# Side-chain replacements in a nanobody against a Vibrio lipoprotein domain

The target is the ABC-type transport auxiliary lipoprotein component domain-containing protein from Vibrio.

Target sequence: MFSKKTLVTLACCVSVWGCSSAVPTANEYLMMGPSVKSFSTTYNATTVIPKVEIPLYLVGTGMVLVSDSGEVTRARQHLWAEPLDSQLQRITLARLEQRLPSANWLTPFDSQSNIQPHLLISVERFDASPSGHTLMEGHWLLRNVQGKLLECGRFKHREPLNKEGYSAMAQSLTTSWLNEVVDPIAQAVSSTPSHGALQDADCQ

Starting nanobody, numbered sequentially rather than by an antibody scheme: QLQLVESGGGLVQAGGSMRLSCAASRNIEGFLVGWHRQAPGKQRELVAKILFDFTSYADSVKGRFTISRDNTKNTVYLQMNSLKVEDTAVYYCAAFDFSDNEVYWGQGTQVTVSS

Folding the sequences together gives this model.
Amino acid sequence: MFSKKTLVTLACCVSVWGCSSAVPTANEYLMMGPSVKSFSTTYNATTVIPKVEIPLYLVGTGMVLVSDSGEVTRARQHLWAEPLDSQLQRITLARLEQRLPSANWLTPFDSQSNIQPHLLISVERFDASPSGHTLMEGHWLLRNVQGKLLECGRFKHREPLNKEGYSAMAQSLTTSWLNEVVDPIAQAVSSTPSHGALQDADCQ
Amino acid sequence: QLQLVESGGGLVQAGGSMRLSCAASRNIEGFLVGWHRQAPGKQRELVAKILFDFTSYADSVKGRFTISRDNTKNTVYLQMNSLKVEDTAVYYCAAFDFSDNEVYWGQGTQVTVSS
């Protein structure tokens, strides 16, 4: 009785031996900034840093390329280690604490956050091109709890990629965010000469 | 689910030192971790916070308290030196998870500074 039943049993054993094919491991990238010196200022306001608003094409963990024709490619094996909007919030808070250490930087879940101004950052672009650059675009608003606009700005930065690969892309995007978005925000809010009401048209 | 357990509180004389520990049930690297305190009849106040290697302190404790962490033990510490009677409070550890907007609190540990 060494029939088809024996061959089926052996085939099942062979299938078990071969069924543990490798699932490709993804490389994951955490955004972390370097230590930096503080700016020379006595700016001491209290401000809330909510999540950074991101457009829908950036939702998910796959790192994003956008071609000149607008084709979006999401990497399957190169992922942000955490959601992009959360990582951007975290490194923004960490950088602002370093640049403006006399200020008090809160999250929305700290006590007192509902009575403090909010720094609202909206990303429009945060991607790389297959042609070898990164693109970073968006705007920010500083509003008090009554909805008055205290300060605002825009950012647009294109950075050539000198190295290939998603590790270089992650480093370039992180560095550009901190140097070309967060640092200019810190300079703008700490150097504002008047806190009189801005009109929304002044910041469009 | 995250649990935080404070330890190291107790009675200490003014001018003394004490170290509080906040042990987390899992990895909290990348969380904003803070120590808060609440004296009798007072509002809870932030004392110190740490995000990665960056630290911030309330003015009332700057230069006397040091927050630190050991990621291999999932533990955050508060070293309290030159203690004053006004430092008497229940000390709470809190951790904010940026990825899910959740705040986790410990049960608190009493610190009593006697003159």
């Amino acid at each position: 009785m060494f029939s088809k039943k024996t061959l089926v049993t052996l085939a099942c054993c062979v299938s078990v031996w071969g069924c543990s094919s490798a699932v490709p491991t993804a490389n994951e990238y955490l955004m972390m900034g370097p230590s930096v010196k503080s700016f020379s200022t006595t700016y001491n306001a209290t401000t809330v840093i909510p999540k950074v608003e991101i457009p829908l094409y950036l939702v998910g963990t796959g790192m994003v390329l956008v071609s000149d024709s607008g084709e979006v490619t999401r990497a399957r094996q190169h992922l942000w280690a955490e959601p992009l909007d959360s990582q951007l919030q975290r490194i923004t808070l960490a950088r602002l604490e370093q640049r403006l250490p006399s200020a008090n930087w809160l999250t929305p879940f700290d006590s007192q956050s509902n009575i403090q101004p909010h720094l609202l950052i909206s990303v429009e672009r945060f991607d790389a091109s297959p042609s070898g650059h990164t693109l970073m675009e968006g705007h920010w608003l500083l509003r008090n709890v009554q909805g008055k606009l205290l300060e605002c700005g825009r950012f647009k930065h294109r950075e050539p990629l000198n190295k290939e690969g998603y590790s270089a892309m992650a480093q370039s995007l992180t560095t550009s965010w901190l140097n070309e978005v967060v640092d200019p925000i810190a300079q703008a809010v700490s150097s504002t000469p008047s806190h009189g009401a801005l009109q929304d048209a002044d910041c469009q | 689910q995250l649990q935080l357990v404070e330890s190291g509180g107790g009675l200490v004389q003014a001018g003394g030192s004490m170290r509080l520990s906040c042990a987390a049930s899992r990895n909290i690297e990348g969380f904003l971790v803070g120590w808060h305190r609440q004296a009798p009849g007072k509002q809870r106040e932030l004392v110190a916070k740490i995000l990665f290697d960056f630290t911030s302190y309330a003015d009332s404790v700057k230069g006397r308290f040091t927050i630190s962490r050991d990621n291999t033990k999932n533990t955050v510490y508060l070293q309290m030196n030159s203690l004053k009677v006004e430092d008497t409070a229940v000390y709470y550890c809190a951790a904010f998870d940026f990825s899910d907007n959740e705040v986790y609190w410990g049960q608190g540990t009493q610190v009593t500074v006697s003159s």

All structures and binding changes described here are computational predictions, not experimental observations.

## Round 1: F52L and F96V

Binder F52 in CDR2 rests against target R90, and binder F96 in CDR3 against target T107 and F109. The predicted effect of the pair on binding is strongly unfavorable, so the starting design remains the incumbent. The variant cannot be placed reliably on the target. Lost aromatic surface may be responsible, at either position or both.

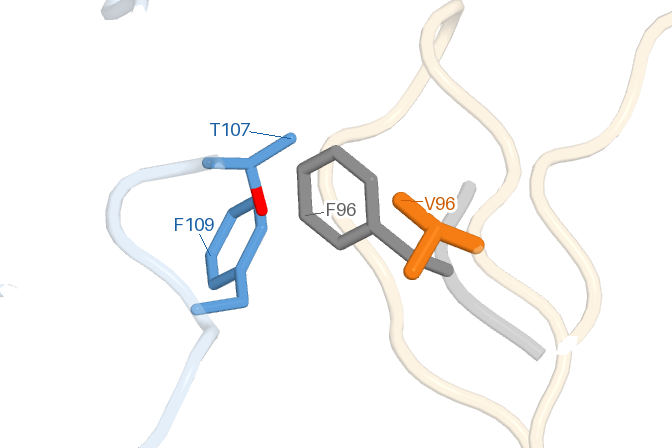
F96V beside target T107 and F109, with the old side chain in gray, the new one in orange and target residues in blue. Throughout, dashed lines are the polar contacts of just the one model drawn; the text follows the consensus of the predictions, so the two can differ.

## Round 2: G30L

Binder G30 in CDR1 offers only a backbone hydrogen bond to target R90. Against the incumbent, the G30L variant wins on predicted affinity by a wide margin and takes its place. Leucine keeps the bond and lies against target L30 and R90, while binder F52 gains contact with target M32 and A94. The new side chain probably covers nonpolar surface that glycine leaves bare.

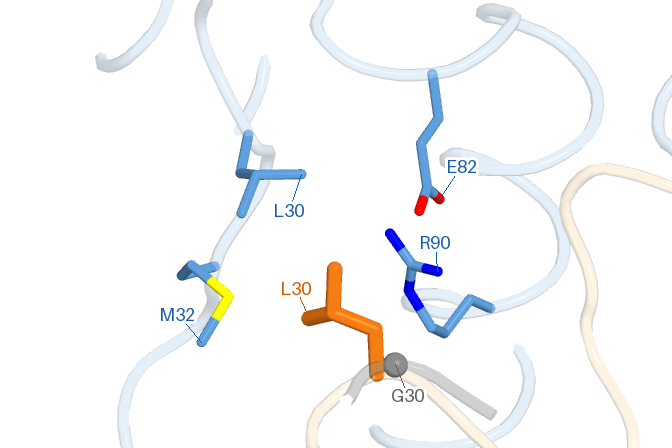
G30L with target L30, M32, E82 and R90.

## Round 3: L30I

Binder L30 touches target L30 and R90 and bonds to the latter through its backbone. Once L30I is made, the modelled interaction is severely undermined. Isoleucine reaches both residues but loses the hydrogen bond, perhaps because branching next to the backbone shifts the loop.

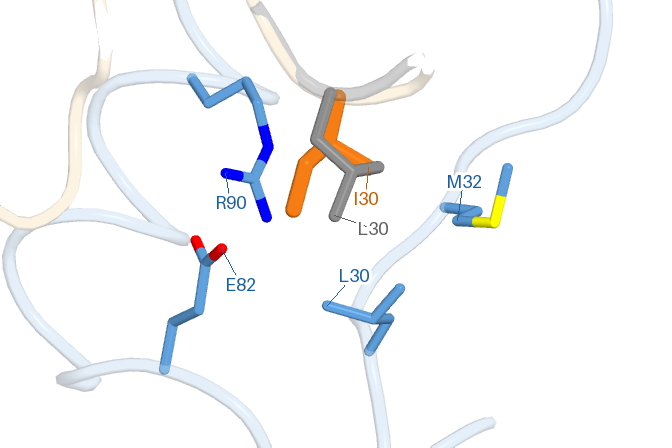
L30I with target L30, M32, E82 and R90.

## Round 4: L30M

Methionine replaces the same leucine beside target L30 and R90. What L30M produces is weaker predicted binding. The packing partners and hydrogen bond all persist, so the contacts do not explain the decline.

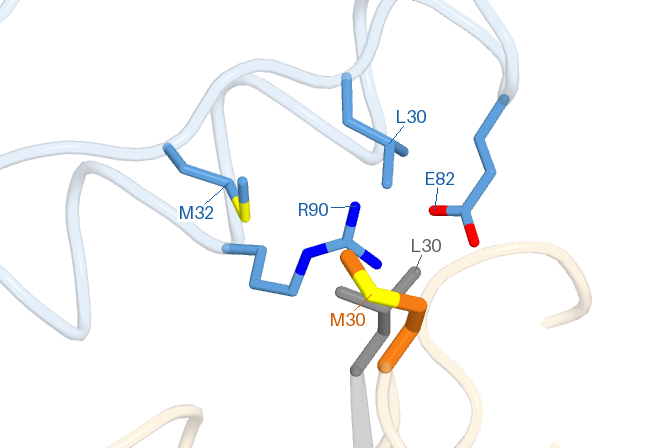
L30M with target L30, M32, E82 and R90.

## Round 5: F54V

Binder F54 in CDR2 lies against target S35 and Q98. The computed effect of F54V is favorable, and the variant becomes the incumbent. Valine keeps target Q98 and trades S35 for E97, suggesting that a compact side chain sits more comfortably on this stretch of helix.

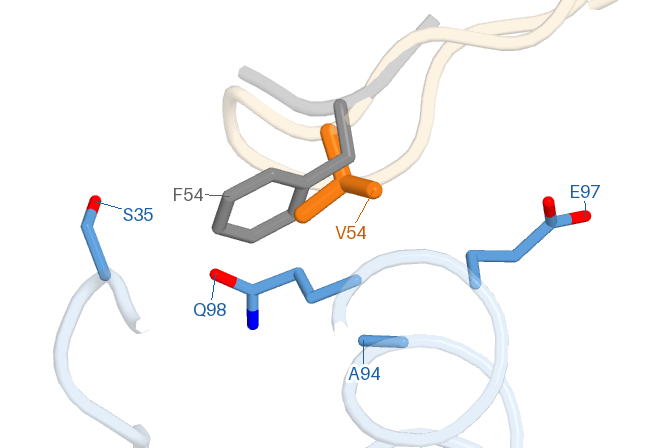
F54V with target S35, A94, E97 and Q98.

## Round 6: L51I and N101L

Binder L51 in CDR2 contacts target R90, L93 and A94, while binder N101 in CDR3 meets target F109. Against the incumbent, the double variant loses on predicted affinity. Those contacts survive, L101 adds target K51, and binder F52 adds target I91. The extra contacts do not account for the loss, which cannot be assigned to either replacement.

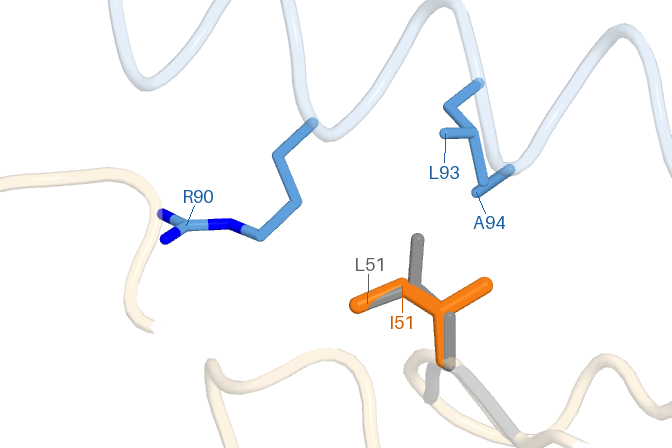
L51I with target R90, L93 and A94.

## Round 7: F96N

The ring of binder F96 leans on target T107 and F109. Once F96N is made, the predicted interaction is undermined. Asparagine only grazes these residues, and binder L30 loses its backbone bond to target R90, although binder F98 gains target L93. A small polar amide probably substitutes poorly for a ring on this largely nonpolar patch.

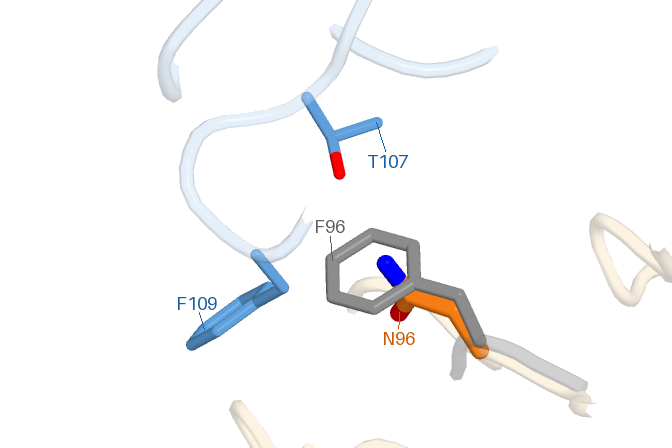
F96N with target T107 and F109.

## Round 8: F52Y and N101Q

Binder F52 touches target M32, R90 and A94, and binder N101 touches target F109. The pair produces essentially unaltered predicted binding and is not carried forward. Both positions keep their partners. Y52 adds a hydrogen bond to target R90, while Q101 bonds to target Q89 and reaches target K51. Loss of the binder L30 backbone bond to target R90 may offset these additions.

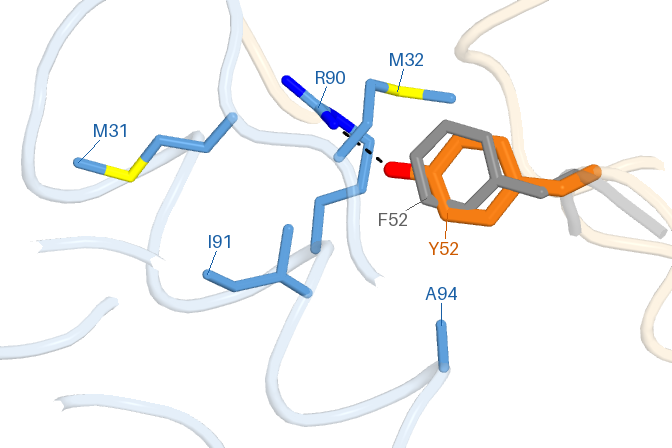
F52Y with target M31, M32, R90, I91 and A94.

## Round 9: L51Y

Binder L51 sits on the target helix at R90, L93 and A94. The modelled effect of L51Y is strongly unfavorable. No dependable binding arrangement emerges, plausibly because tyrosine is too bulky for the space that leucine occupies.

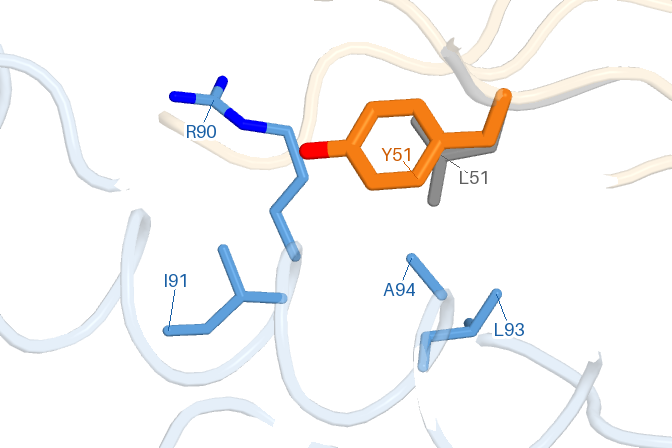
L51Y laid onto the earlier design's pose, with target R90, I91, L93 and A94.

## Round 10: F98W

Binder F98 in CDR3 lies along target Q89 and R90 and makes a backbone hydrogen bond to target S86. Against the incumbent, the F98W variant loses heavily on predicted affinity. Its placement is too uncertain to assign contacts, but the larger indole ring may not fit against the helix.

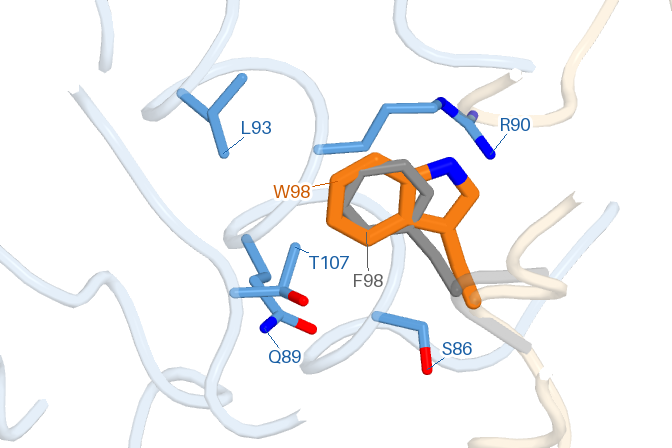
F98W with target S86, Q89, R90, L93 and T107.

## Round 11: L30W and F98M

Binder L30 contacts target L30 and R90, and binder F98 contacts target S86, Q89 and R90. Once both replacements are made, the computed interaction is greatly undermined. W30 keeps target L30 and its backbone bond but no longer packs against target R90, and binder F52 loses target M32. M98 retains its packing partners, while its backbone bond moves from target S86 to K51. Poorer packing around target R90 is a possible cause, though neither replacement is isolated here.

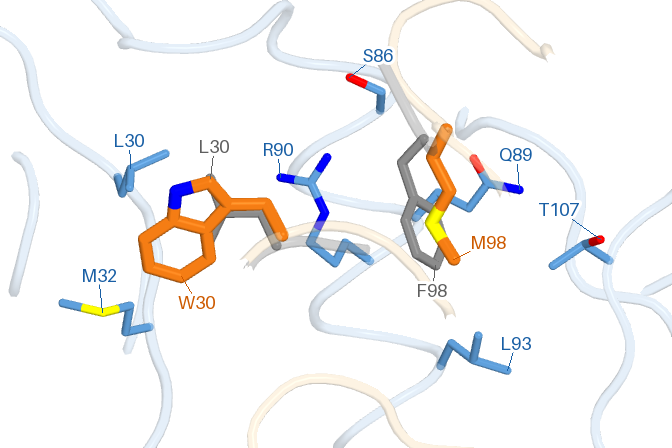
F98M and L30W with target L30, M32, S86, Q89, R90, L93 and T107.

## Round 12: F31D

Binder F31 in CDR1 has no persistent contact with the target. What F31D produces is about the same predicted binding, and the incumbent stays. Aspartate finds no lasting partner either, which probably explains why so large a chemical change matters so little.

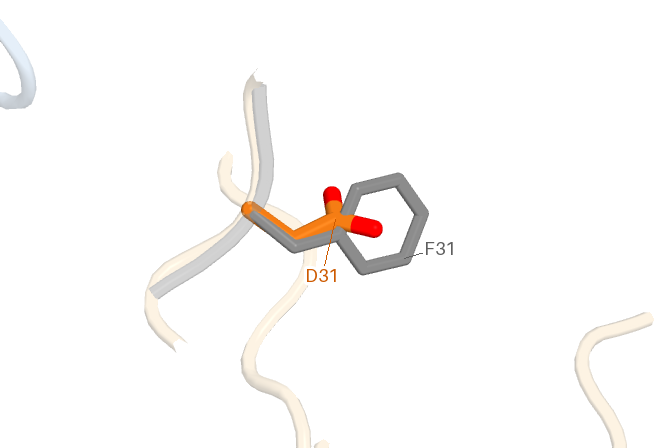
F31D, with no target residue close enough to be drawn.

## Round 13: L30M and V54K

Binder L30 adjoins target L30 and R90, and binder V54 adjoins target E97 and Q98. The predicted effect of the pair is strongly unfavorable, and the complex cannot be modelled with confidence. L30M alone carries a smaller penalty in round 4, on an earlier incumbent, so lysine may add to the cost despite the nearby target E97.

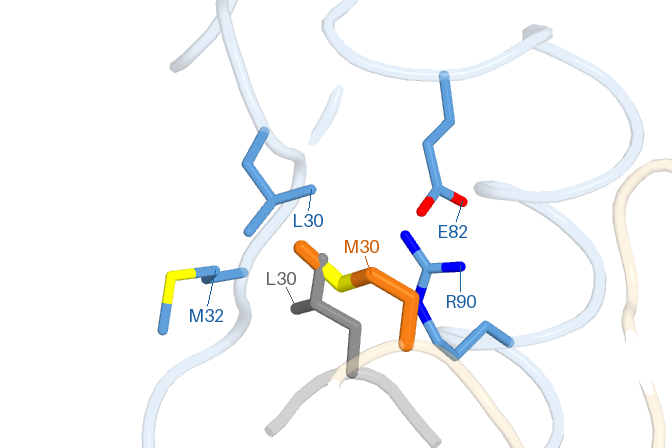
L30M with target L30, M32, E82 and R90.

## Round 14: F52D and F98Q

Binder F52 covers target M32, R90 and A94, while binder F98 engages target S86, Q89 and R90. Against the incumbent, this variant falls far behind on predicted affinity. It has no reliable bound position. Exchanging both rings for polar groups probably strips packing from around target R90, but their separate contributions are unknown.

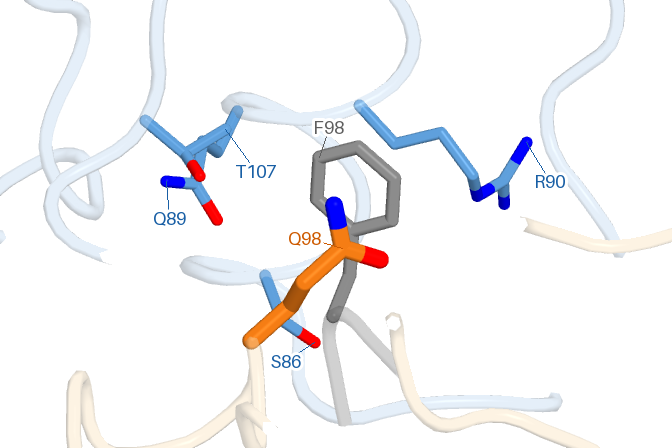
F98Q with target S86, Q89, R90 and T107.

## Round 15: S56K and S99V

Binder S56 in CDR2 only brushes target E97, and binder S99 in CDR3 touches target E82. Once both replacements are made, the predicted interaction is strengthened, giving a new incumbent. K56 forms a salt bridge with target E97 and hydrogen bonds to the target backbone at P101 and A103. V99 contacts target E82 and P83 and makes a backbone bond to target K51.

Target F109 also changes partners, leaving binder N101 and V103 for binder L32 and H36, with H36 bonding to its backbone. Charge pairing, added packing and this rearrangement may all contribute, so neither replacement takes sole credit.

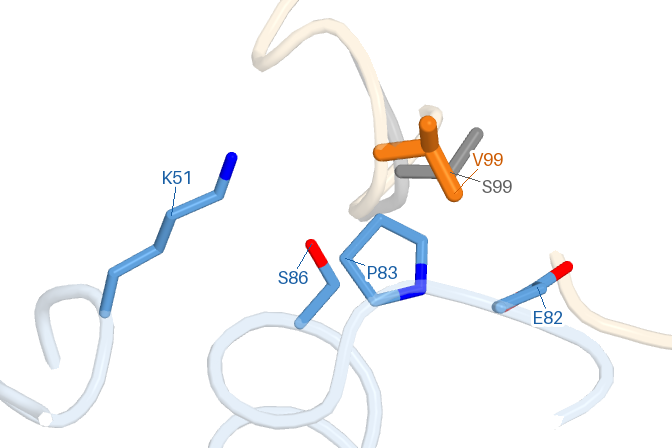
S99V with target K51, E82, P83 and S86.

## Round 16: L30W

Binder L30 still lies against target L30 and R90. What L30W produces on its own is essentially unaltered predicted binding, and leucine is retained. Tryptophan preserves both contacts and the backbone bond and adds target M32, while binder D53 bonds to target S35. The site appears to accept the bulk without benefiting. This points toward F98M as the liability in round 11, although the incumbent has since changed.

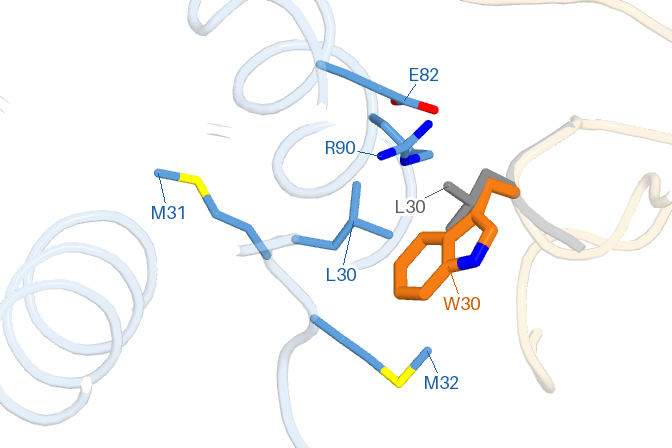
L30W with target L30, M31, M32, E82 and R90.

## Round 17: L32Y

Binder L32 in CDR1 rests on target F109. The computed effect of L32Y is unfavorable. Tyrosine instead contacts target L93 and hydrogen bonds to target E97. Target F109 regains binder N101 but loses the binder framework residues H36 and L46, and the new bond probably fails to repay that disruption.

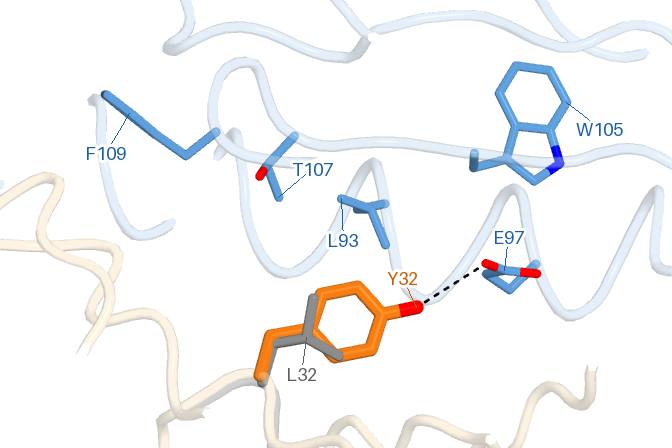
L32Y with target L93, E97, W105, T107 and F109.

## Final design and interface preferences

The best design is the round 15 variant, carrying G30L, F54V, S56K and S99V. It is predicted to bind far better than the start, and its interface is modelled with confidence.

Final sequence: QLQLVESGGGLVQAGGSMRLSCAASRNIELFLVGWHRQAPGKQRELVAKILFDVTKYADSVKGRFTISRDNTKNTVYLQMNSLKVEDTAVYYCAAFDFVDNEVYWGQGTQVTVSS

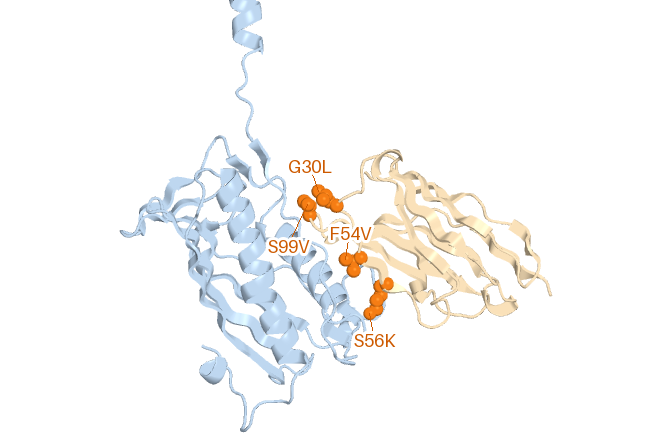
The whole final complex, with the target in pale blue, the binder in pale orange and side chains that differ from the start as orange spheres.

The predictions favor a close-fitting hydrophobic cluster around target R90, built from binder L30, L51, F52 and F98. Position 30 suits leucine and tolerates tryptophan, whereas glycine, isoleucine and methionine fare worse. Leucine at 51 and phenylalanine at 98 do best among the residues tried, and enlarging them to tyrosine and tryptophan, respectively, is heavily penalized. Position 52 appears to suit an aromatic ring, although it is varied only in pairs.

A second patch surrounds target F109, where the predictions favor binder F96 and L32, supported by H36, L46 and K49. Elsewhere on the binder they favor compact valine at 54, and lysine at 56 facing target E97 together with valine at 99. Binder position 31 seems permissive. The changes to avoid are those that crowd the target helix or replace the central rings with smaller or polar groups, and an added contact or hydrogen bond does not by itself signal tighter predicted binding.